# Binding a putative phosphate transport regulator

The surface this binder covers is mostly helical, with a short loop and a mix of charged and nonpolar side chains. It belongs to a putative phosphate transport regulator from Actinomycetota.

Target sequence: MRFSLRPQDDAFYKFFIEAAENIVKGTAILAELGEAEVDTQSVSERLVEVEHANDEITHELYNKINSTFVTPLDREDMYQLGSQLDDVMDHIEAAGNLVYLYGLSELPSLPREMVEIVDVLKAQAAITVEAMPKLKGMDPSLRDYWIECNRLENDGDRAYRMLLVRLFSGEYEALTVLKLKEVADELEKACDAFEHVSNTVETISVKES

Starting minibinder, 71 residues: SEDERAKFQIGLIIILYEPKLINSEVDMIIEALKPTLDLSDDQLAQLEAARAAHRARYPGNSPEAEARRRQ

Computed backbone of the complex, before any changes:
């Protein structure tokens, strides 16, 4: 049995909103890597802080789910949504950390195609944070969210594939190719994680219609 | 050189196991590797085998399928 618009239900939606807000902050920090002069250590350290804050939100969400007898959404869906939002931030943090640890600031610039993937992540974060409050009351415009998130994931896939081609252009030594590939893999996983979030929102919408 | 051998191996692995690459992109990687490396006949055969293996593993990535997806 589901209850709509109970005061304690606001806490669940607040956790999702806060997680998405942290992801927006994370993508903005990650986007600094595309700038002419960037402190990659500062980027990595701030991403670690945002990821830790998101881990704490996820933990609090799970505790709330476990301690609540009647929940506004299926428990499995709320666990999955929380886990997928955490996965997005995990991959963003991992990508920024690798750029720092691999010393990629020594390159004149990151590959253009890599910056394009980060731009896709920023766009996905922006529509995701707008979507989370719409779960309360199942705003019909949520359909626009998962359609657009999927379109953005396709843009990210294309940028990722073009990056893989560029790695063999002759610009990079083999070790640099490997380092860039590993960063790109984390970025692509973040794009996929956003798509998983949007698929879970679609599932919830279908169940609640 | 050592660097060239390493790039050949990385390229081979990416061609073999990256499901997101479409067939034309596999071809672009192969053509990029050929002029930058002094490839033996055996290495050229490995690239052709990797191309064939990729196409067999990911049959939805044909040029015809990709052209349809872009319309």
């Amino acid at each position: 049995m589901r209850f709509s618009l109970r005061p304690q239900d606001d806490a669940f939606y607040k956790f999702f909103i806060e997680a998405a807000e942290n992801i927006v902050k994370g993508t903005a920090i990650l986007a600094e890597l595309g700038e002419a002069e960037v402190d990659t250590q500062s980027v990595s350290e701030r991403l670690v802080e945002v990821e830790h804050a998101n881990d704490e939100i996820t933990h609090e969400l799970y505790n709330k789910i476990n301690s609540t007898f009647v929940t506004p959404l299926d428990r499995e869906d709320m666990y999955q949504l929380g886990s997928q939002l955490d996965d997005v931030m995990d991959h963003i943090e991992a990508a920024g950390n690798l750029v720092y640890l691999y010393g990629l600031s020594e390159l004149p610039s990151l590959p253009r195609e890599m910056v394009e993937i980060v731009d896709v992540l920023k766009a996905q974060a922006a529509i995701t944070v707008e979507a989370m409050p719409k779960l309360k009351g199942m705003d019909p415009s949520l359909r626009d969210y998962w359609i657009e998130c999927n379109r953005l994931e396709n843009d990210g896939d294309r940028a990722y594939r073009m990056l893989l081609v560029r790695l063999f252009s002759g610009e990079y030594e083999a070790l640099t190719v490997l380092k860039l590939k590993e960063v790109a893999d984390e970025l692509e996983k973040a794009c996929d994680a956003f798509e998983h979030v949007s698929n879970t929102v679609e599932t919830i919408s279908v169940k609640e219609s | 050189s050592e660097d060239e051998r390493a790039k050949f191996q990385i390229g081979l692995i990416i061609i073999l196991y990256e499901p997101k690459l479409i067939n034309s992109e596999v071809d672009m990687i192969i053509e990029a590797l050929k002029p930058t490396l002094d490839l033996s006949d055996d290495q050229l055969a490995q690239l052709e085998a990797a191309r064939a293996a990729h196409r067999a593993r990911y049959p939805g990535n044909s040029p015809e399928a990709e052209a349809r997806r872009r319309q």

All structures and outcomes here are computed, and none has been confirmed by experiment. Each design edits the best binder so far, called the reference, and is compared with it.

## Helix 2 and its surroundings

Q: Binder E25, in helix 2, forms a salt bridge with target R161 and touches V165. In which direction, if any, does E25F change binding?

A: Predicted binding improves, and this design becomes the reference. The ring lies against target R161 and M162, and binder K20 gains a backbone hydrogen bond with R161. In this setting, these contacts may outweigh the lost salt bridge.

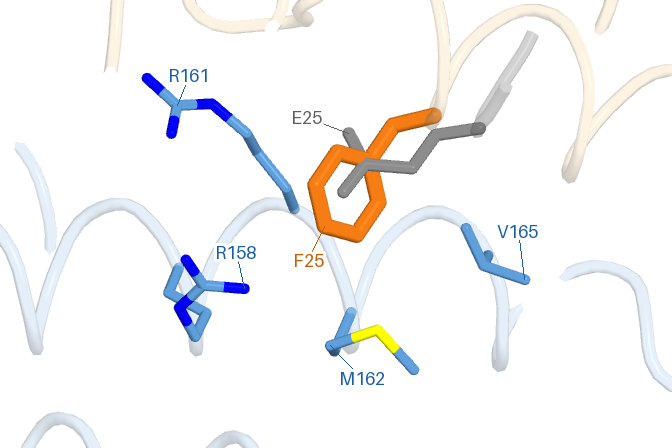
E25F beside target R161, M162 and V165, with the old side chain gray, the new one orange and target residues blue. Throughout, dashed lines are the polar contacts of just the one model drawn; the description keeps to bonds found in a majority of the models.

Q: Binder L21, in the loop before helix 2, touches target L164. L33 in helix 2 touches target F168, and R70 in helix 4 hydrogen-bonds to target N154. Would a design with L21S, L33A and R70M be preferred?

A: No, the reference is predicted to bind far better. The design has no reliable placement on the target. Shrinking two nonpolar contacts is a plausible cause, though no edit is isolated.

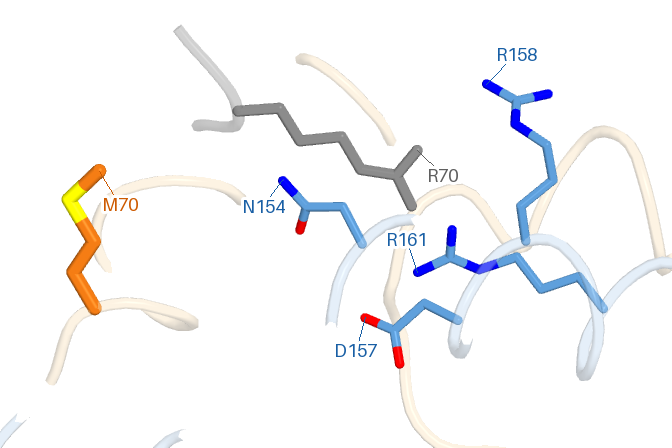
R70M overlaid on the reference pose, near target N154, D157 and R161.

Q: Binder F25 touches target R161 and M162, M28 in the same helix touches target M162 and V165, and binder R70 meets target N154. How would affinity compare after F25E, M28E and R70Q?

A: Expected affinity is far lower. With no dependable bound structure, contacts cannot explain why.

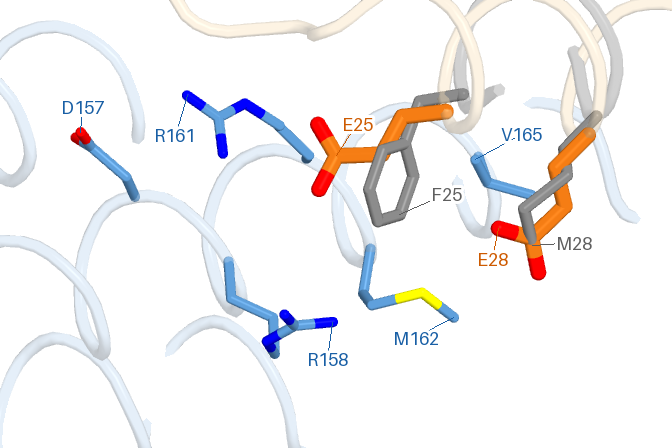
F25E and M28E overlaid on the reference pose, near target R161, M162 and V165.

Q: Binder D3, in helix 1, hydrogen-bonds to the backbone of target A174. Binder E18, in the loop, bonds to target Y160 and pairs with K181, while E66 in helix 4 pairs with target R161. Is binding increased, decreased or unchanged by D3N, E18D and E66D?

A: Sharply decreased in the prediction, which leaves the binder's position uncertain. Aspartate keeps glutamate's charge but has less reach, which may contribute.

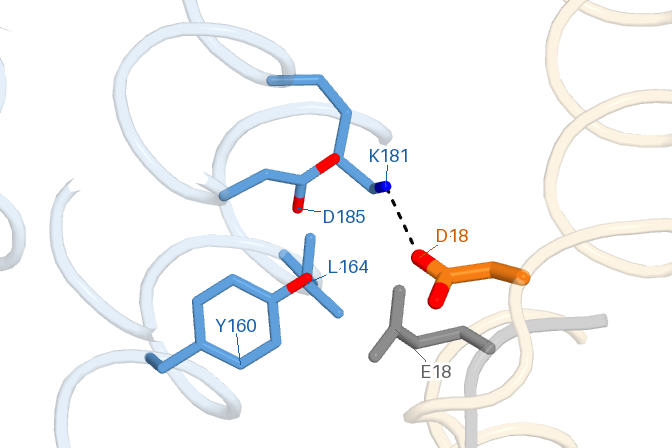
E18D among target Y160, L164, K181 and D185.

Q: Binder A32, in helix 2, rests on target F168. What is the effect of A32N?

A: Negative, and strongly so in the model. No convincing complex emerges. The larger, polar side chain may be hard to accommodate in this particular reference.

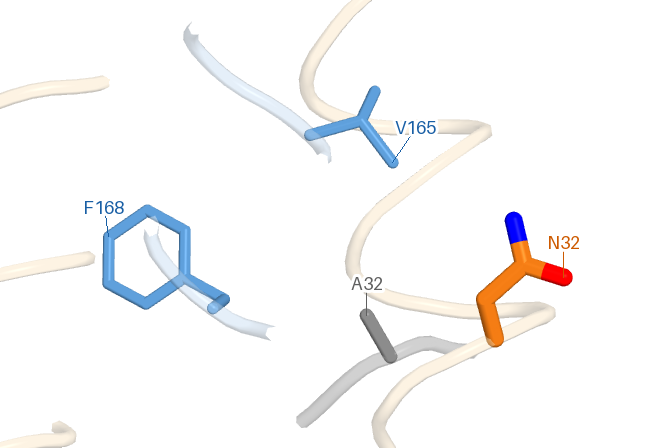
A32N overlaid on the reference pose, beside target V165 and F168.

## Around target R161 and F168

Q: Binder I22, in the loop, only grazes target R161. Which way does I22W push binding?

A: Nowhere much: predicted binding stays put, as does the reference. Tryptophan lies against target R161, but binder M28 loses contact with target M162, so the changes may cancel.

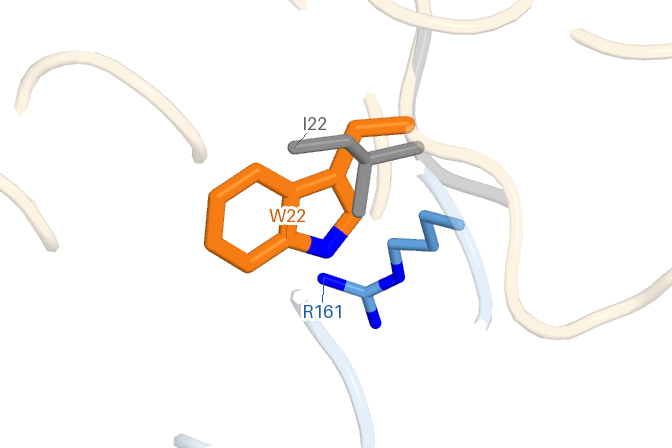
I22W next to target R161.

Q: Binder I10, in helix 1, nestles against target F168, A174 and L178. Does I10R change binding in either direction?

A: Modelled binding deteriorates greatly, and the binder cannot be placed with confidence. Burying a charge among these nonpolar residues is probably costly.

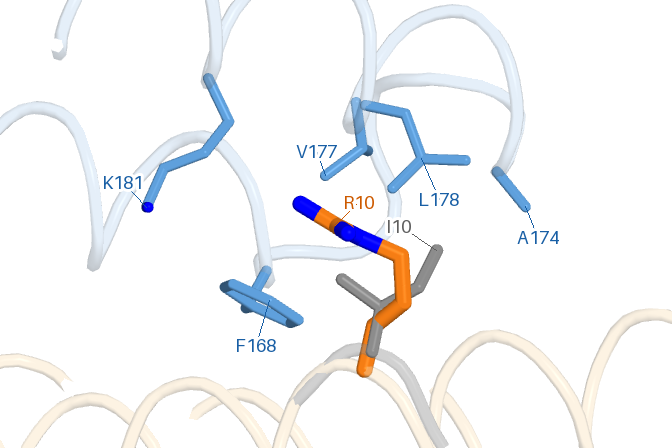
I10R with target F168, A174, L178 and K181.

Q: Binder I13, in helix 1, has no lasting target contact, F25 touches target R161 and M162, and binder A32 touches target F168. Would I13Q, F25D and A32N together be preferred?

A: Yes, this design is predicted to bind better and becomes the reference. Binder D25 forms a salt bridge with target R161, and N32 hydrogen-bonds to the backbone of target V165 while still touching F168. Since A32N alone fares badly, its effect seems to depend on its companions, and no single edit earns the credit.

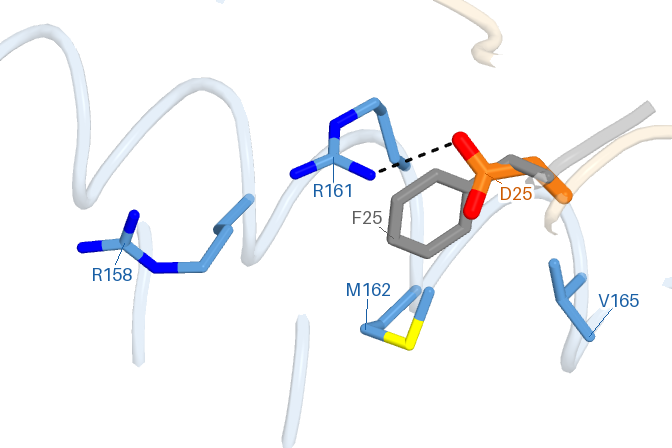
F25D near target R161, M162 and V165.

Q: In helix 1, binder K7 hydrogen-bonds to the backbone of target Y172, and G11 skims target F168. Binder I22 leans on target R161. Imagine a version with K7A, G11I and I22R: how would its affinity compare?

A: Predicted affinity is far lower, with no trustworthy pose. A lost hydrogen bond, crowding near target F168 and repulsion from target R161 are all possible causes.

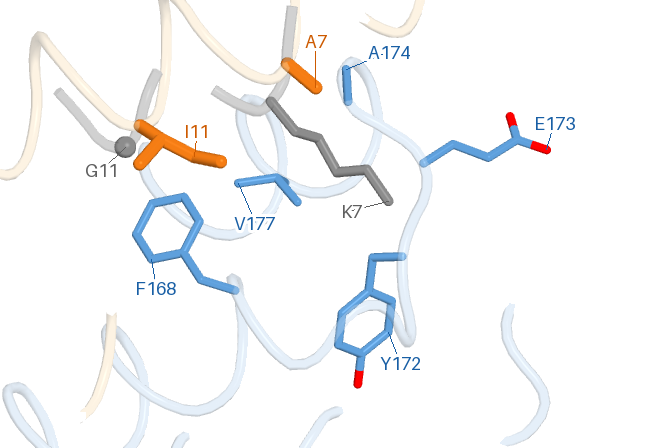
K7A and G11I near target F168, Y172 and A174.

Q: Binder I10 contacts target F168, A174 and L178, while its neighbor G11 hardly reaches F168. Do I10M and G11Y leave binding increased, decreased or unchanged?

A: Computed binding is greatly decreased. The methionine touches target A174, V177 and L178 but misses F168. The tyrosine meets that ring instead and bonds to the backbone of target L167, while binder N32 loses its hydrogen bond. Added bulk may shift how helix 1 sits.

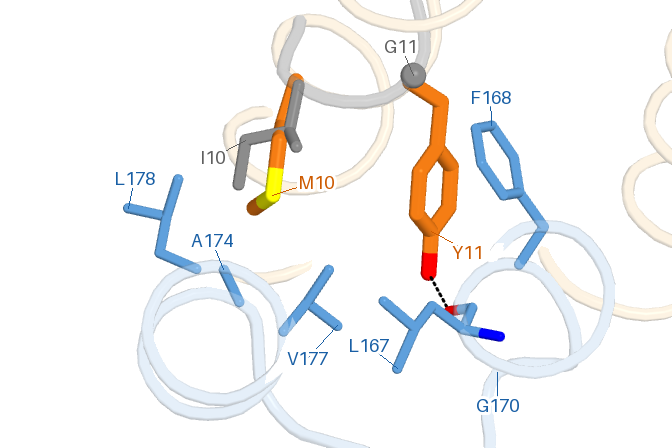
I10M and G11Y with target L167, F168, A174 and L178.

Q: Binder I22 rests on target R161, and P35 in helix 2 has no consistent target contact. What is the effect of I22L with P35A?

A: Positive, by prediction, and both edits join the reference. The leucine stays on target R161, and binder T36 now touches target G170. Replacing proline may make the helix more regular, though the two edits are not separated.

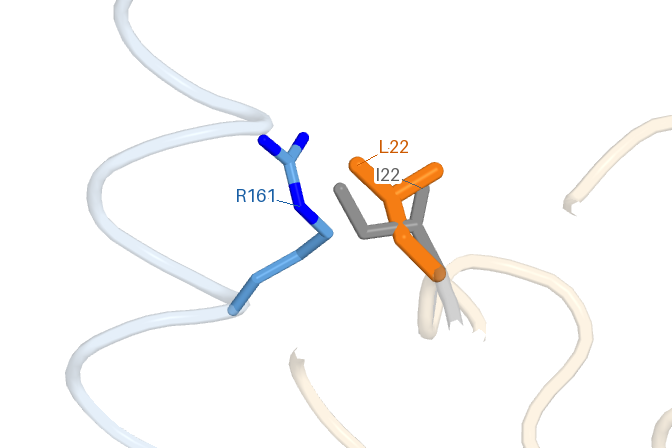
I22L beside target R161.

Q: Binder K7 and N32 hydrogen-bond to the target backbone at Y172 and V165 respectively, and binder I10 sits against target F168, A174 and L178. Which way do K7M, I10W and N32V push binding?

A: Steeply downward in the model. All three new side chains touch target F168, and the tryptophan also reaches V177, L178 and K181. Both hydrogen bonds disappear, and the new nonpolar contacts apparently do not compensate.

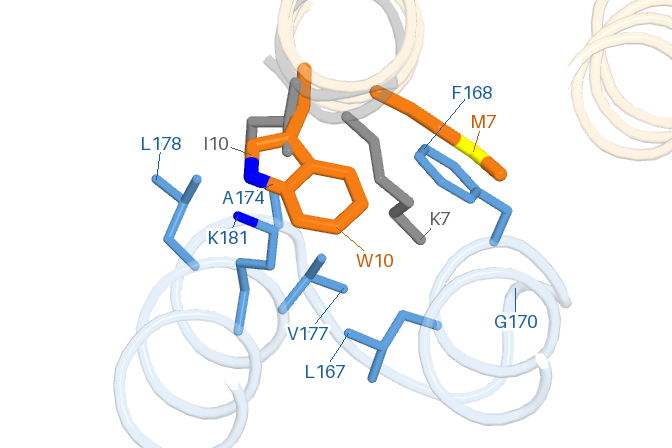
I10W and K7M near target F168, V177, L178 and K181.

## The binder's loop and flanking helices

Q: Binder E18 engages target Y160, L164 and K181, binder N32 bonds to target V165, and R57 in helix 3 has no regular target contact. Do E18N, N32K and R57A move binding in either direction?

A: No real change is predicted, so the reference stays. Binder N18 keeps the hydrogen bond to target Y160, and K32 lies along target V165 and F168. These contacts may suffice without the salt bridge to target K181.

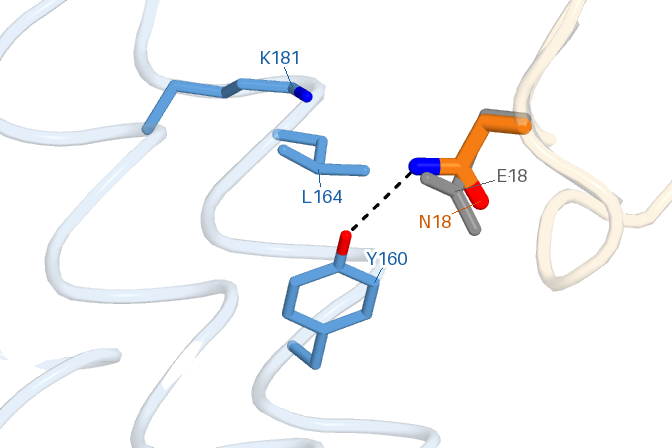
E18N with target Y160, L164 and K181.

Q: Binder I10 and N32 both touch target F168, and binder E18 bonds to target Y160. Would a design with I10V, E18A and N32H be preferred?

A: No, the reference is expected to bind far better. The pose is unresolved, so the cause is uncertain, but valine offers less nonpolar surface and alanine's side chain cannot hydrogen-bond.

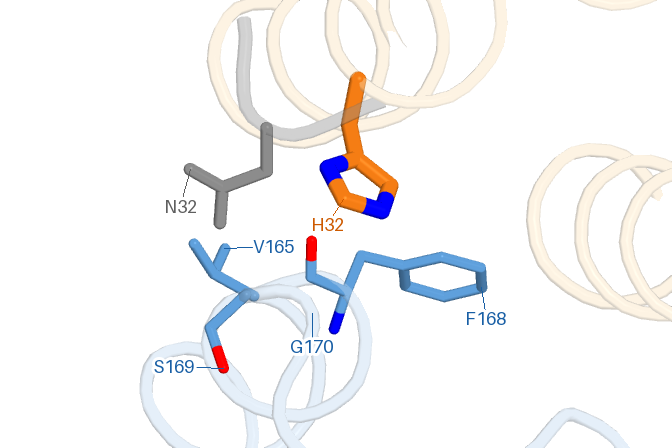
N32H near target V165, F168 and S169.

Q: Binder D25 pairs with target R161. How would affinity compare if D25E were the only difference?

A: Predicted affinity is comparable, and the reference stands. Glutamate keeps the salt bridge and also reaches target V165, suggesting that either length fits.

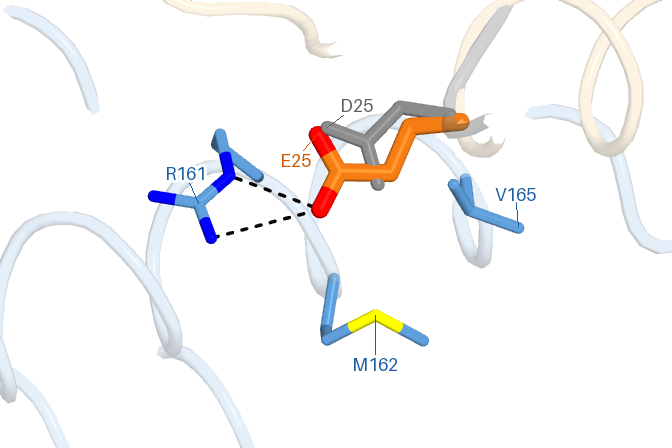
D25E beside target R161, M162 and V165.

Q: Binder M28 touches target V165, while binder F8 in helix 1 and N61 in a later loop make no persistent target contact. Is binding increased, decreased or unchanged by F8L, M28E and N61L?

A: Essentially unchanged in the model, and the edits are not kept. The glutamate still touches target V165, probably through the nonpolar part of its side chain.

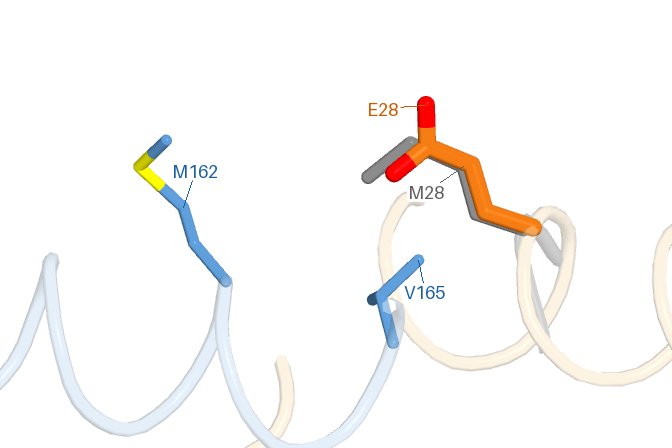
M28E next to target M162 and V165.

Q: Binder K20, in the loop, forms salt bridges with target E153, D157, E188 and D192. What is the effect of K20G?

A: Neutral, as computed, so lysine stays. Glycine loses those bridges and only brushes target R161. Salt bridges may add little here because water competes for the charged groups.

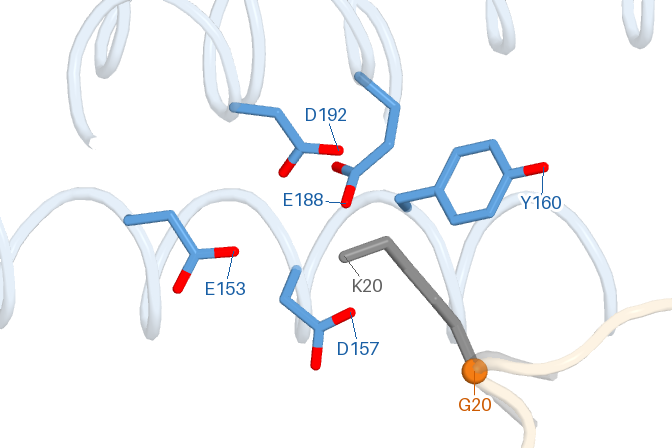
K20G with target E153, D157, E188 and D192.

## The whole interface

The best design overall carries I13Q, I22L, E25D, A32N and P35A relative to the start. It is predicted to bind far better than the start, with a confidently modelled interface.

Its sequence: SEDERAKFQIGLQIILYEPKLLNSDVDMIIENLKATLDLSDDQLAQLEAARAAHRARYPGNSPEAEARRRQ

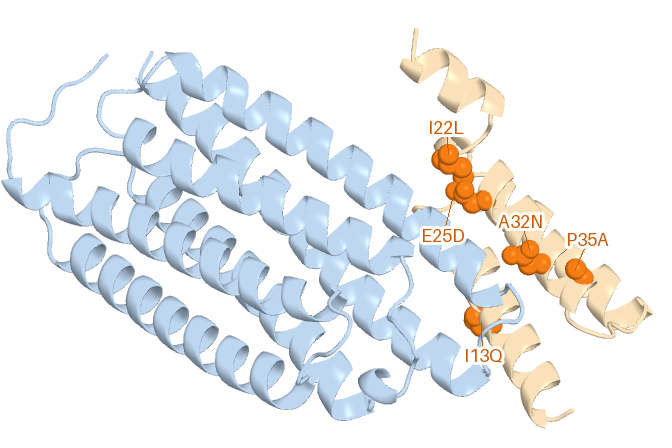
The whole complex, with the target pale blue, the binder pale orange and side chains that differ from the start as orange spheres.

The predictions favor nonpolar cover for target L164, V165, F168, A174 and L178, supplied by binder I10, I14, L21, I29 and L33. Isoleucine suits position 10: arginine alone fares badly, as does every combination that resizes it. Designs that remove binder K7 or enlarge G11 also fall far behind, though always with other edits present.

Around this patch, the predictions favor hydrogen bonds from binder K7 to the backbone of target Y172, and from glutamate or asparagine at position 18 to target Y160. The best combination sets leucine at 22 and an acid at 25 against target R161, with alanine at 35 and a context-dependent asparagine at 32. Binder K20 and M28 appear replaceable. Above all, the predictions favor keeping charge and extra bulk off the face of helix 1 that meets target F168, at binder positions 10 and 11.